Substitutions in an antibody Fv modelled against small nuclear ribonucleoprotein E

The target was small nuclear ribonucleoprotein E from Eumalacostraca: MSYAGKPKVQKVMVQPINLIFRYLQSRARVQVWLYENQNLRIEGHIIGFDEYMNVMLDQAEEVHMKKGTRKTVGRILLKGDNITLIQNSNPEIDVSGGL

The starting Fv, numbered sequentially along each chain, was: VH: QVQLVQSGAEVKKPGSSVKVSCKASGGTLSKSTIGWVRQAPGQGLEWVGSVIVFIDGANYARKFQGRVTITADKSSNIAYMELTSLRFEDTAVYYCARVYKEKNDRMYTLEGLGFDVWGQGTTVTVSS VL: QSALTQPPSASGSPGQSVTISCTGTYNDIGRNDYVSWYQQHAGKVPKLMIFEVSKRPSGVPDRFSGSKSGNTASLTVSGLQAEDEADYYCSSYANPDNPAVFGGGTKLTVL

Structure prediction before any mutation:
Amino acid sequence: MSYAGKPKVQKVMVQPINLIFRYLQSRARVQVWLYENQNLRIEGHIIGFDEYMNVMLDQAEEVHMKKGTRKTVGRILLKGDNITLIQNSNPEIDVSGGL
Amino acid sequence: QVQLVQSGAEVKKPGSSVKVSCKASGGTLSKSTIGWVRQAPGQGLEWVGSVIVFIDGANYARKFQGRVTITADKSSNIAYMELTSLRFEDTAVYYCARVYKEKNDRMYTLEGLGFDVWGQGTTVTVSS
Amino acid sequence: QSALTQPPSASGSPGQSVTISCTGTYNDIGRNDYVSWYQQHAGKVPKLMIFEVSKRPSGVPDRFSGSKSGNTASLTVSGLQAEDEADYYCSSYANPDNPAVFGGGTKLTVL
């Protein structure tokens, strides 16, 4: 898909399918940044995806950045077009942690 | 109506390799995850690994990392499991199985939802 | 790695209910709902009976039910019938170190 319509000083990130697979594989809890919404992020773990980079999150939470509050939303589908960035929400936790 | 048909039984020497194939009929594997599960004689089920067919992306049980390679060819509708440096304790029936998918699910995979379609199994015997 | 712990055997008479337990760690069972149960008759391939703790695939009768409390998942077979005599395995997909594991199996005998 195109990088079309981006502002001059900003770059729309294209989320490679291999990154999504690695997060699914590691069971990492991710934080998803939404296109044109700087106040709301979604956290959860990836349980599925498709060729359009739509992502199914489970045990998901809305993270309201301005208020610092969280709202449990369960299993949700995020449309790939609305995803700006996906990152590990807990980078210090390795795959062996928590056993 | 999807069926998984596996390659035939294998007799192998210790230290050799085996490659088992798993072909789908009556449907495509392209939007599926295929797992590999083995069962030694008189023993229980043991997960070996799985592959998300579309991306040929594999995940392995820690016990098998370094000895197993699981791949898929979505164009031929075949998944493969190769196990190297075979030992006597690798003697088992090796099953391929498809991860369950609800009828209306559009996702490539929903890993962790169990295996609903099983191949007939491939007996691998490791003996000197 | 460690299997999920199941009793090696269970039994019941026709018409009764039997519950099979499956105990793991918090990372195996307690922190999410990715528990499945399989039935395997002698000489046959496994059959999926329950997924996501309590959901039944199409064609599995509702006398098979699943539940979870803490780090223990349970399969309950009610209205026990002779054909329910089989080996039953639980599995989980949750542990980052070993994403899918099986229990050791439970042989269910119908008396």

All structures and outcomes were computed by comparing predicted complexes, and none was measured.

1. Heavy A58->P, heavy D105->S and light N95->G were computed against the starting design; the outcome was negative for binding. In CDR-H2, the backbone of A58 had hydrogen-bonded to target Q25, whereas proline, which lacks an amide hydrogen, only grazed it. That loss may have mattered, although the other two substitutions, both out of steady contact, were not tested separately.

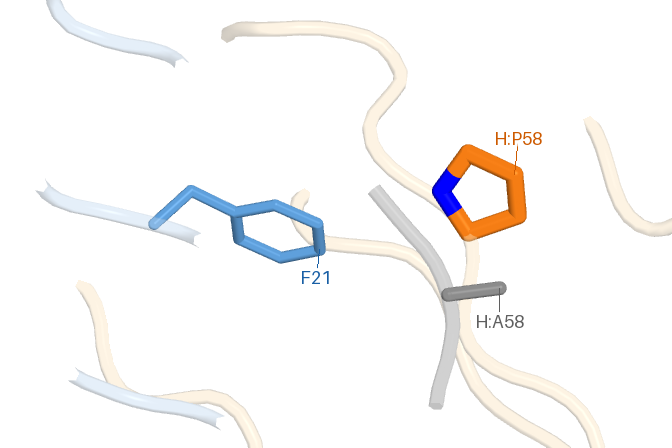
Heavy A58->P near target F21, with the old side chain gray, the new one orange and the target's residues blue. These views use one predicted model apiece and draw its polar contacts as dashes; some don't hold up in repeat predictions, and the text doesn't count them.

2. In comparison to the starting design, the binder carrying heavy Y108->K showed a predicted gain in affinity and became the running best. This CDR-H3 residue kept its backbone hydrogen bond with target F49 and traded packing on target F49 and D50 for a salt bridge with target E51, displacing heavy K31 as its partner. Lysine plausibly suited this acidic patch, and new packing by heavy F54 may also have helped.

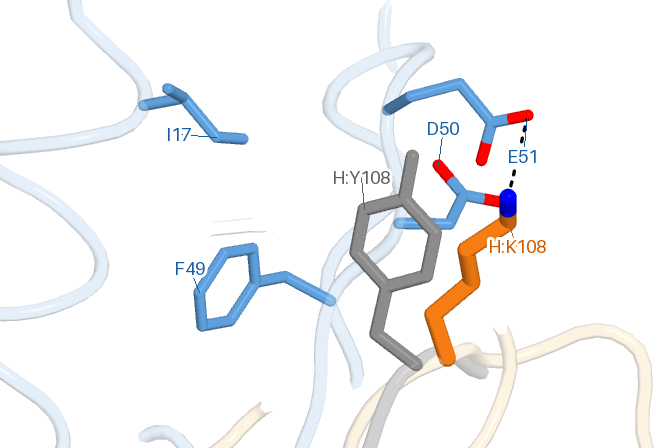
Heavy Y108->K with target I17, F49, D50 and E51.

3. Heavy M107->H, L110->M and E111->W together made for a worse predicted binder. M107 had lain against target G48, F49, N54, M56 and L77, and L110 against target I47 and M56; neither replacement held a steady contact. W111 covered part of that surface, but the backbone bond from position 111 to target I47 was gone. The loss of nonpolar CDR-H3 packing was a likely cause.

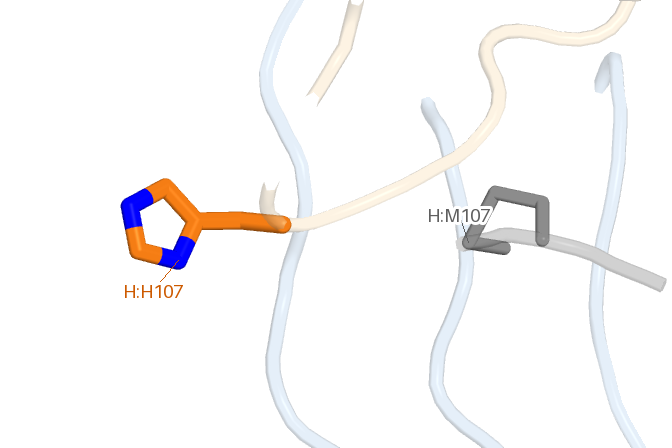
Heavy M107->H, with the old binder laid onto the new pose.

4. Heavy G57->K was computed against the running best; the outcome was strongly negative for binding. The CDR-H2 glycine had only brushed target F21, yet with lysine no reliable complex could be modelled. The loop may have needed glycine's small size or backbone freedom.

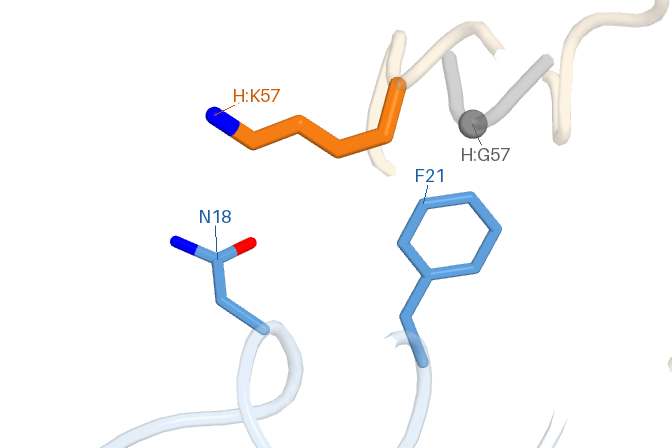
Heavy G57->K beside target N18 and F21.

5. The candidate carrying heavy G114->S showed a predicted gain in affinity and became the running best. Neither residue touched the target steadily, so the effect was presumably indirect, perhaps through the shape of CDR-H3. Heavy I52 and K108 gained packing on target F49, and heavy R106 on target Y52. The salt bridge from K108 to target E51 disappeared, suggesting that it was dispensable.

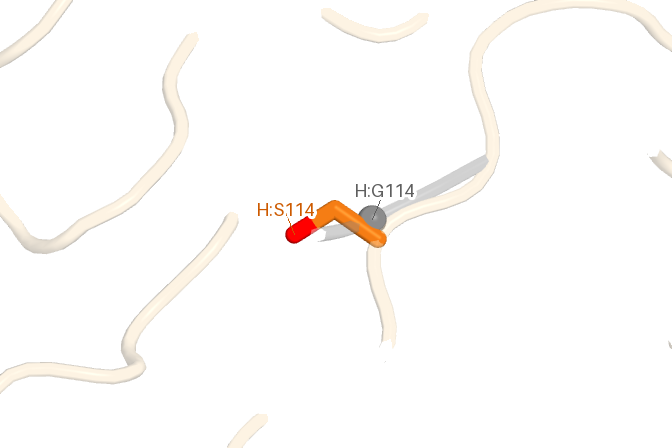
Heavy G114->S, with the old binder laid onto the new pose.

6. Heavy K108->Y with light A100->V made for a better predicted binder, and both were carried forward. The restored tyrosine kept the backbone bond and packing with target F49 and added packing on target D50, while V100 made no steady contact. With lysine's salt bridge already gone, the broader ring may have been more useful, though the two substitutions could not be credited separately.

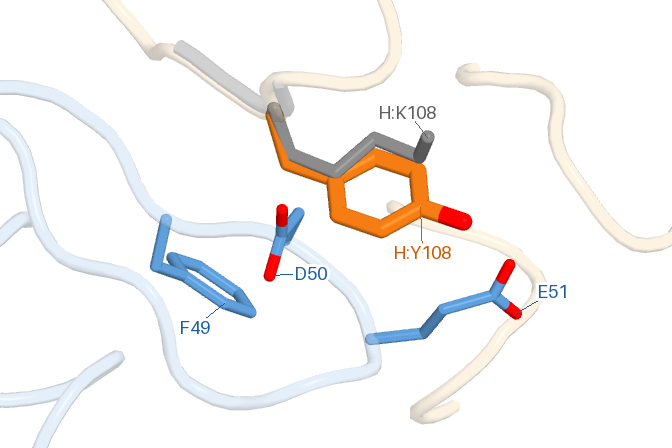
Heavy K108->Y with target F49, D50 and E51.

7. Heavy R106->K was computed against the running best; the outcome was essentially flat for binding, and arginine stayed. In CDR-H3, R106 had formed a salt bridge with target D50 and rested on target Y52, but lay near the like-charged target K79. Lysine barely reached the target, so the lost attraction and relieved repulsion may have cancelled.

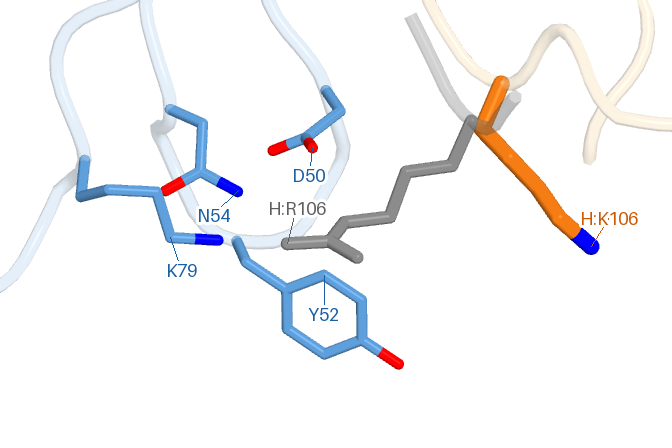
Heavy R106->K among target D50, Y52, N54 and K79.

8. In comparison to the running best, the binder carrying heavy G57->W showed a large predicted loss of affinity. Tryptophan packed on target F21 and L24, but heavy I52 lost its contact with F21, and heavy A58 and N59 both lost their hydrogen bonds to target Q25. The bulky ring apparently dislodged its CDR-H2 neighbors from the target helix.

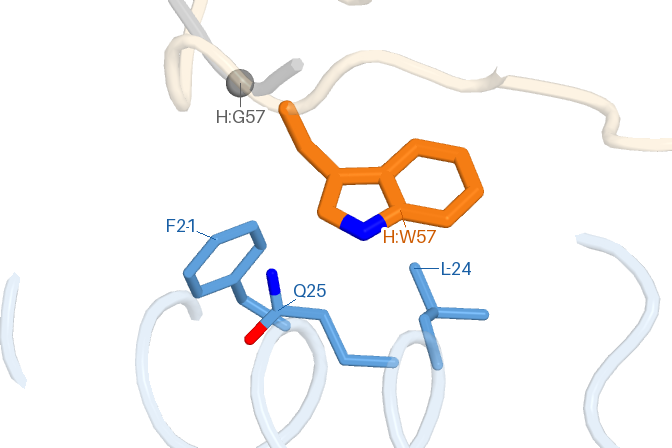
Heavy G57->W with target F21, L24 and Q25.

9. Heavy R106->L with light Y34->R made for a worse predicted binder. The Fv adopted a different pose, in which L106 had left target D50 for target L34, L78 and N82. Light R34 hydrogen-bonded to the backbone of target V73, where tyrosine had only skimmed target R75. These contacts belonged to a less favorable arrangement, and either substitution could have prompted it.

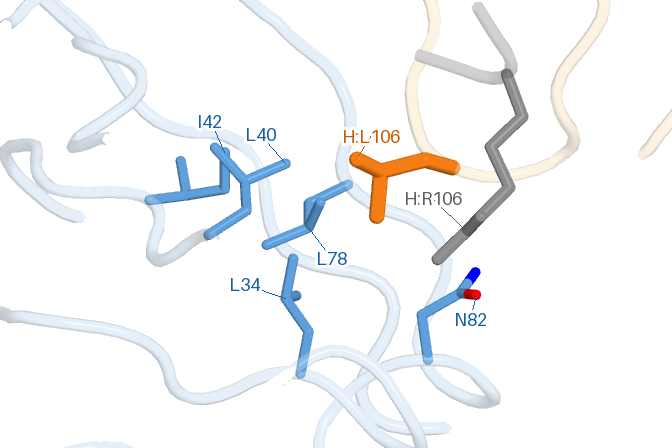
Heavy R106->L with target L34, L40, I42, L78 and N82, the old binder laid onto the new pose.

10. Heavy F54->M, Y108->D and L110->I were computed against the running best; the outcome was strongly negative for binding, with no dependable pose. F54 had packed on target E51, Y108 on target F49 and D50, and L110 on target F21, L24 and Q25. An aspartate beside the acidic target D50 and E51 was a plausible, but unisolated, cause.

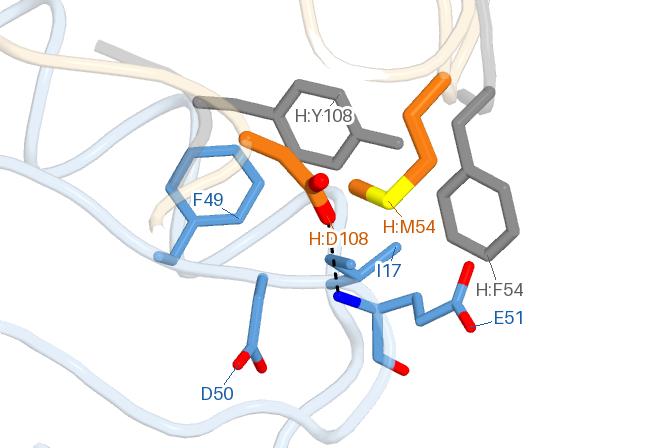
Heavy Y108->D and F54->M with target I17, F49, D50 and E51.

11. The candidate carrying heavy R106->Y, heavy L110->F and light Y34->D showed a predicted loss of affinity. The pose changed: Y106 moved to target L34, L40, E62 and N82, F110 left the helix for target M56 and R75 to L77, and light D34 had no steady partner. As in candidate 9, an uncharged residue at heavy 106 accompanied a shifted pose, but light 34 had changed both times too.

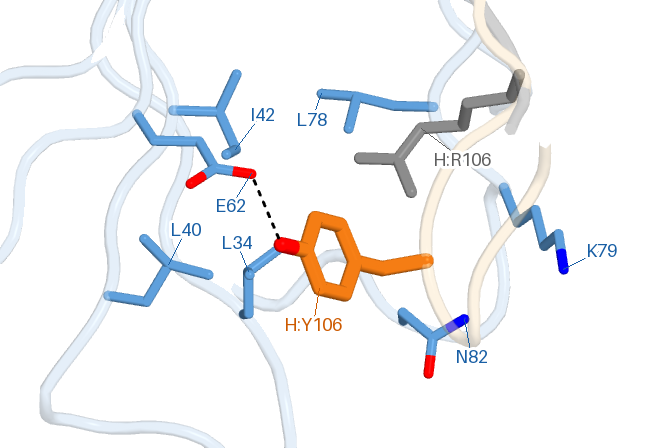
Heavy R106->Y with target L34, L40, E62, K79 and N82, the old binder laid onto the new pose.

12. Heavy G57->T made for a much worse predicted binder. Threonine gained a hydrogen bond to target N18 and packing on target F21, while heavy M107 lost target L77. These contacts hardly explained so large a loss, which again suggested that the loop depended on glycine.

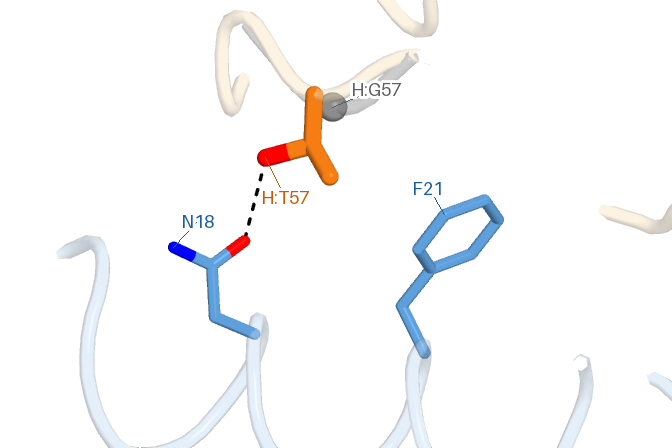
Heavy G57->T beside target N18 and F21, with the old binder laid onto the new pose.

13. Heavy A58->V was computed against the running best; the outcome was about flat for binding, and alanine stayed. Unlike proline, valine preserved the backbone hydrogen bond to target Q25, consistent with a position that contributed mainly through its main chain.

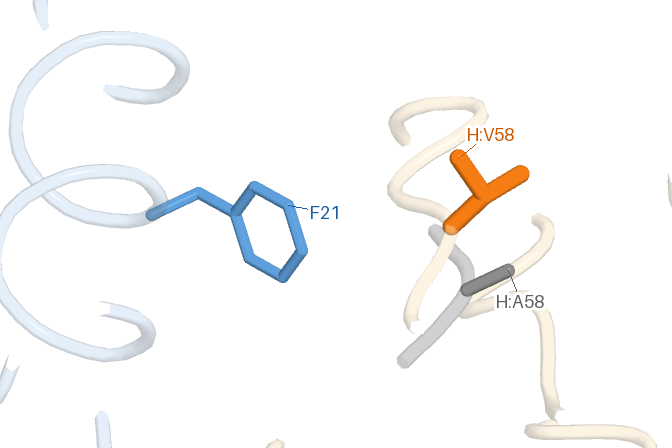
Heavy A58->V near target F21.

14. In comparison to the running best, the binder carrying heavy N59->F and Y108->V showed a predicted loss of affinity. Phenylalanine could not replace asparagine's hydrogen bond to target Q25, and the bond from heavy A58 went too. V108 kept its backbone bond and packing with target F49 but no longer covered target D50. Either loss could have contributed.

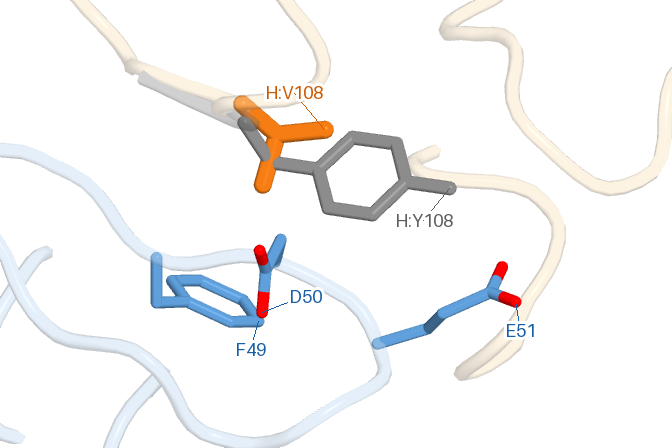
Heavy Y108->V with target F49, D50 and E51.

15. Heavy F54->D, heavy N59->D and light R31->T made for a better predicted binder, and all three were carried forward. D59 retained the hydrogen bond to target Q25, while D54 gave up phenylalanine's packing on target E51. In CDR-L1, threonine removed a positive charge near target R27, and light P96 gained packing on target S26. Relief of that repulsion was a reasonable explanation, although no candidate isolated it.

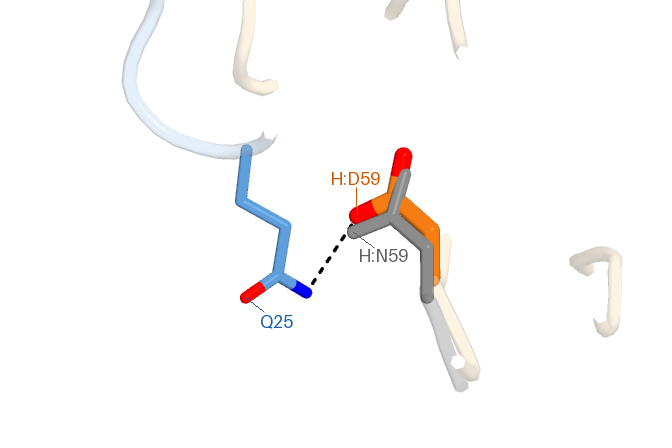
Heavy N59->D with target Q25.

16. Heavy G57->D, A58->D and Y108->W were computed against the running best; the outcome was strongly negative for binding, and no credible complex emerged. A58 and Y108 had supplied backbone bonds to target Q25 and F49. Given the earlier results, losing G57 might alone have sufficed, so little could be concluded about the other two.

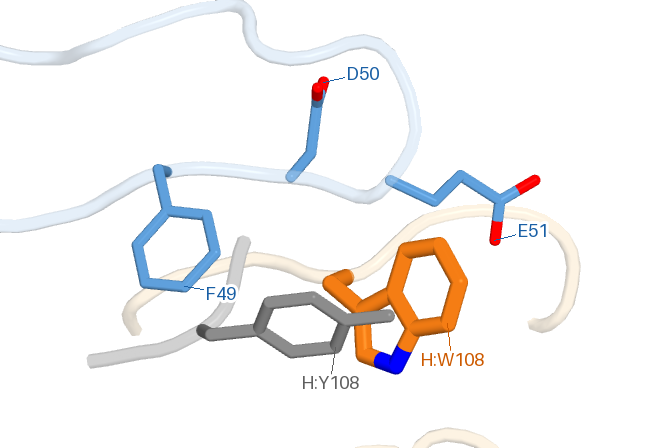
Heavy Y108->W with target F49, D50 and E51.

17. The candidate carrying heavy D59->Y showed a predicted loss of affinity. Tyrosine made only glancing contact with target F21 and Q25, the hydrogen bond to Q25 was lost, and heavy L110 came off F21. Together with candidate 14, this suggested that the position needed a short polar side chain.

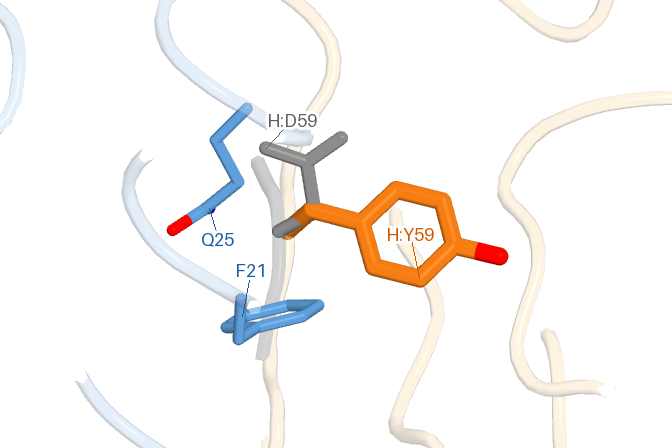
Heavy D59->Y with target F21 and Q25.

Candidate 15 was the overall best, with a confidently modelled interface and much better predicted binding than the start. It differed by heavy F54->D, N59->D and G114->S and light R31->T and A100->V: VH: QVQLVQSGAEVKKPGSSVKVSCKASGGTLSKSTIGWVRQAPGQGLEWVGSVIVDIDGADYARKFQGRVTITADKSSNIAYMELTSLRFEDTAVYYCARVYKEKNDRMYTLEGLSFDVWGQGTTVTVSS VL: QSALTQPPSASGSPGQSVTISCTGTYNDIGTNDYVSWYQQHAGKVPKLMIFEVSKRPSGVPDRFSGSKSGNTASLTVSGLQAEDEADYYCSSYANPDNPVVFGGGTKLTVL

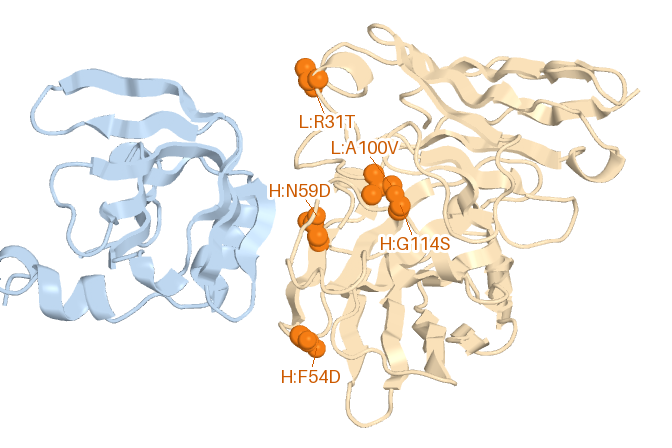
The final complex, with the target pale blue, the binder pale orange and the side chains that differ from the start as orange spheres.

The predictions favored a binder that gripped the target's helix and adjacent strand mainly through its heavy chain. On the helix, nonpolar heavy I52, I55 and L110 covered target F21, with I55 also reaching target I17 and L110 target L24. Target Q25 was best served by an intact backbone bond from alanine or valine at heavy 58 and by asparagine or aspartate at heavy 59. On the strand, flexible, nonpolar heavy M107 lay across target G48 to D50 and M56, and heavy 108 bonded to the backbone of target F49, with tyrosine and lysine each preferred in one background. Heavy E111 paired with target R27, and light P96 rested on target S26. The models also favored serine at heavy 114 and, less certainly, a basic residue at heavy 106 and no positive charge at light 31. They argued most strongly against replacing heavy G57, and also against aromatics at heavy 59 and combinations that put proline at heavy 58 or disturbed heavy M107 and L110.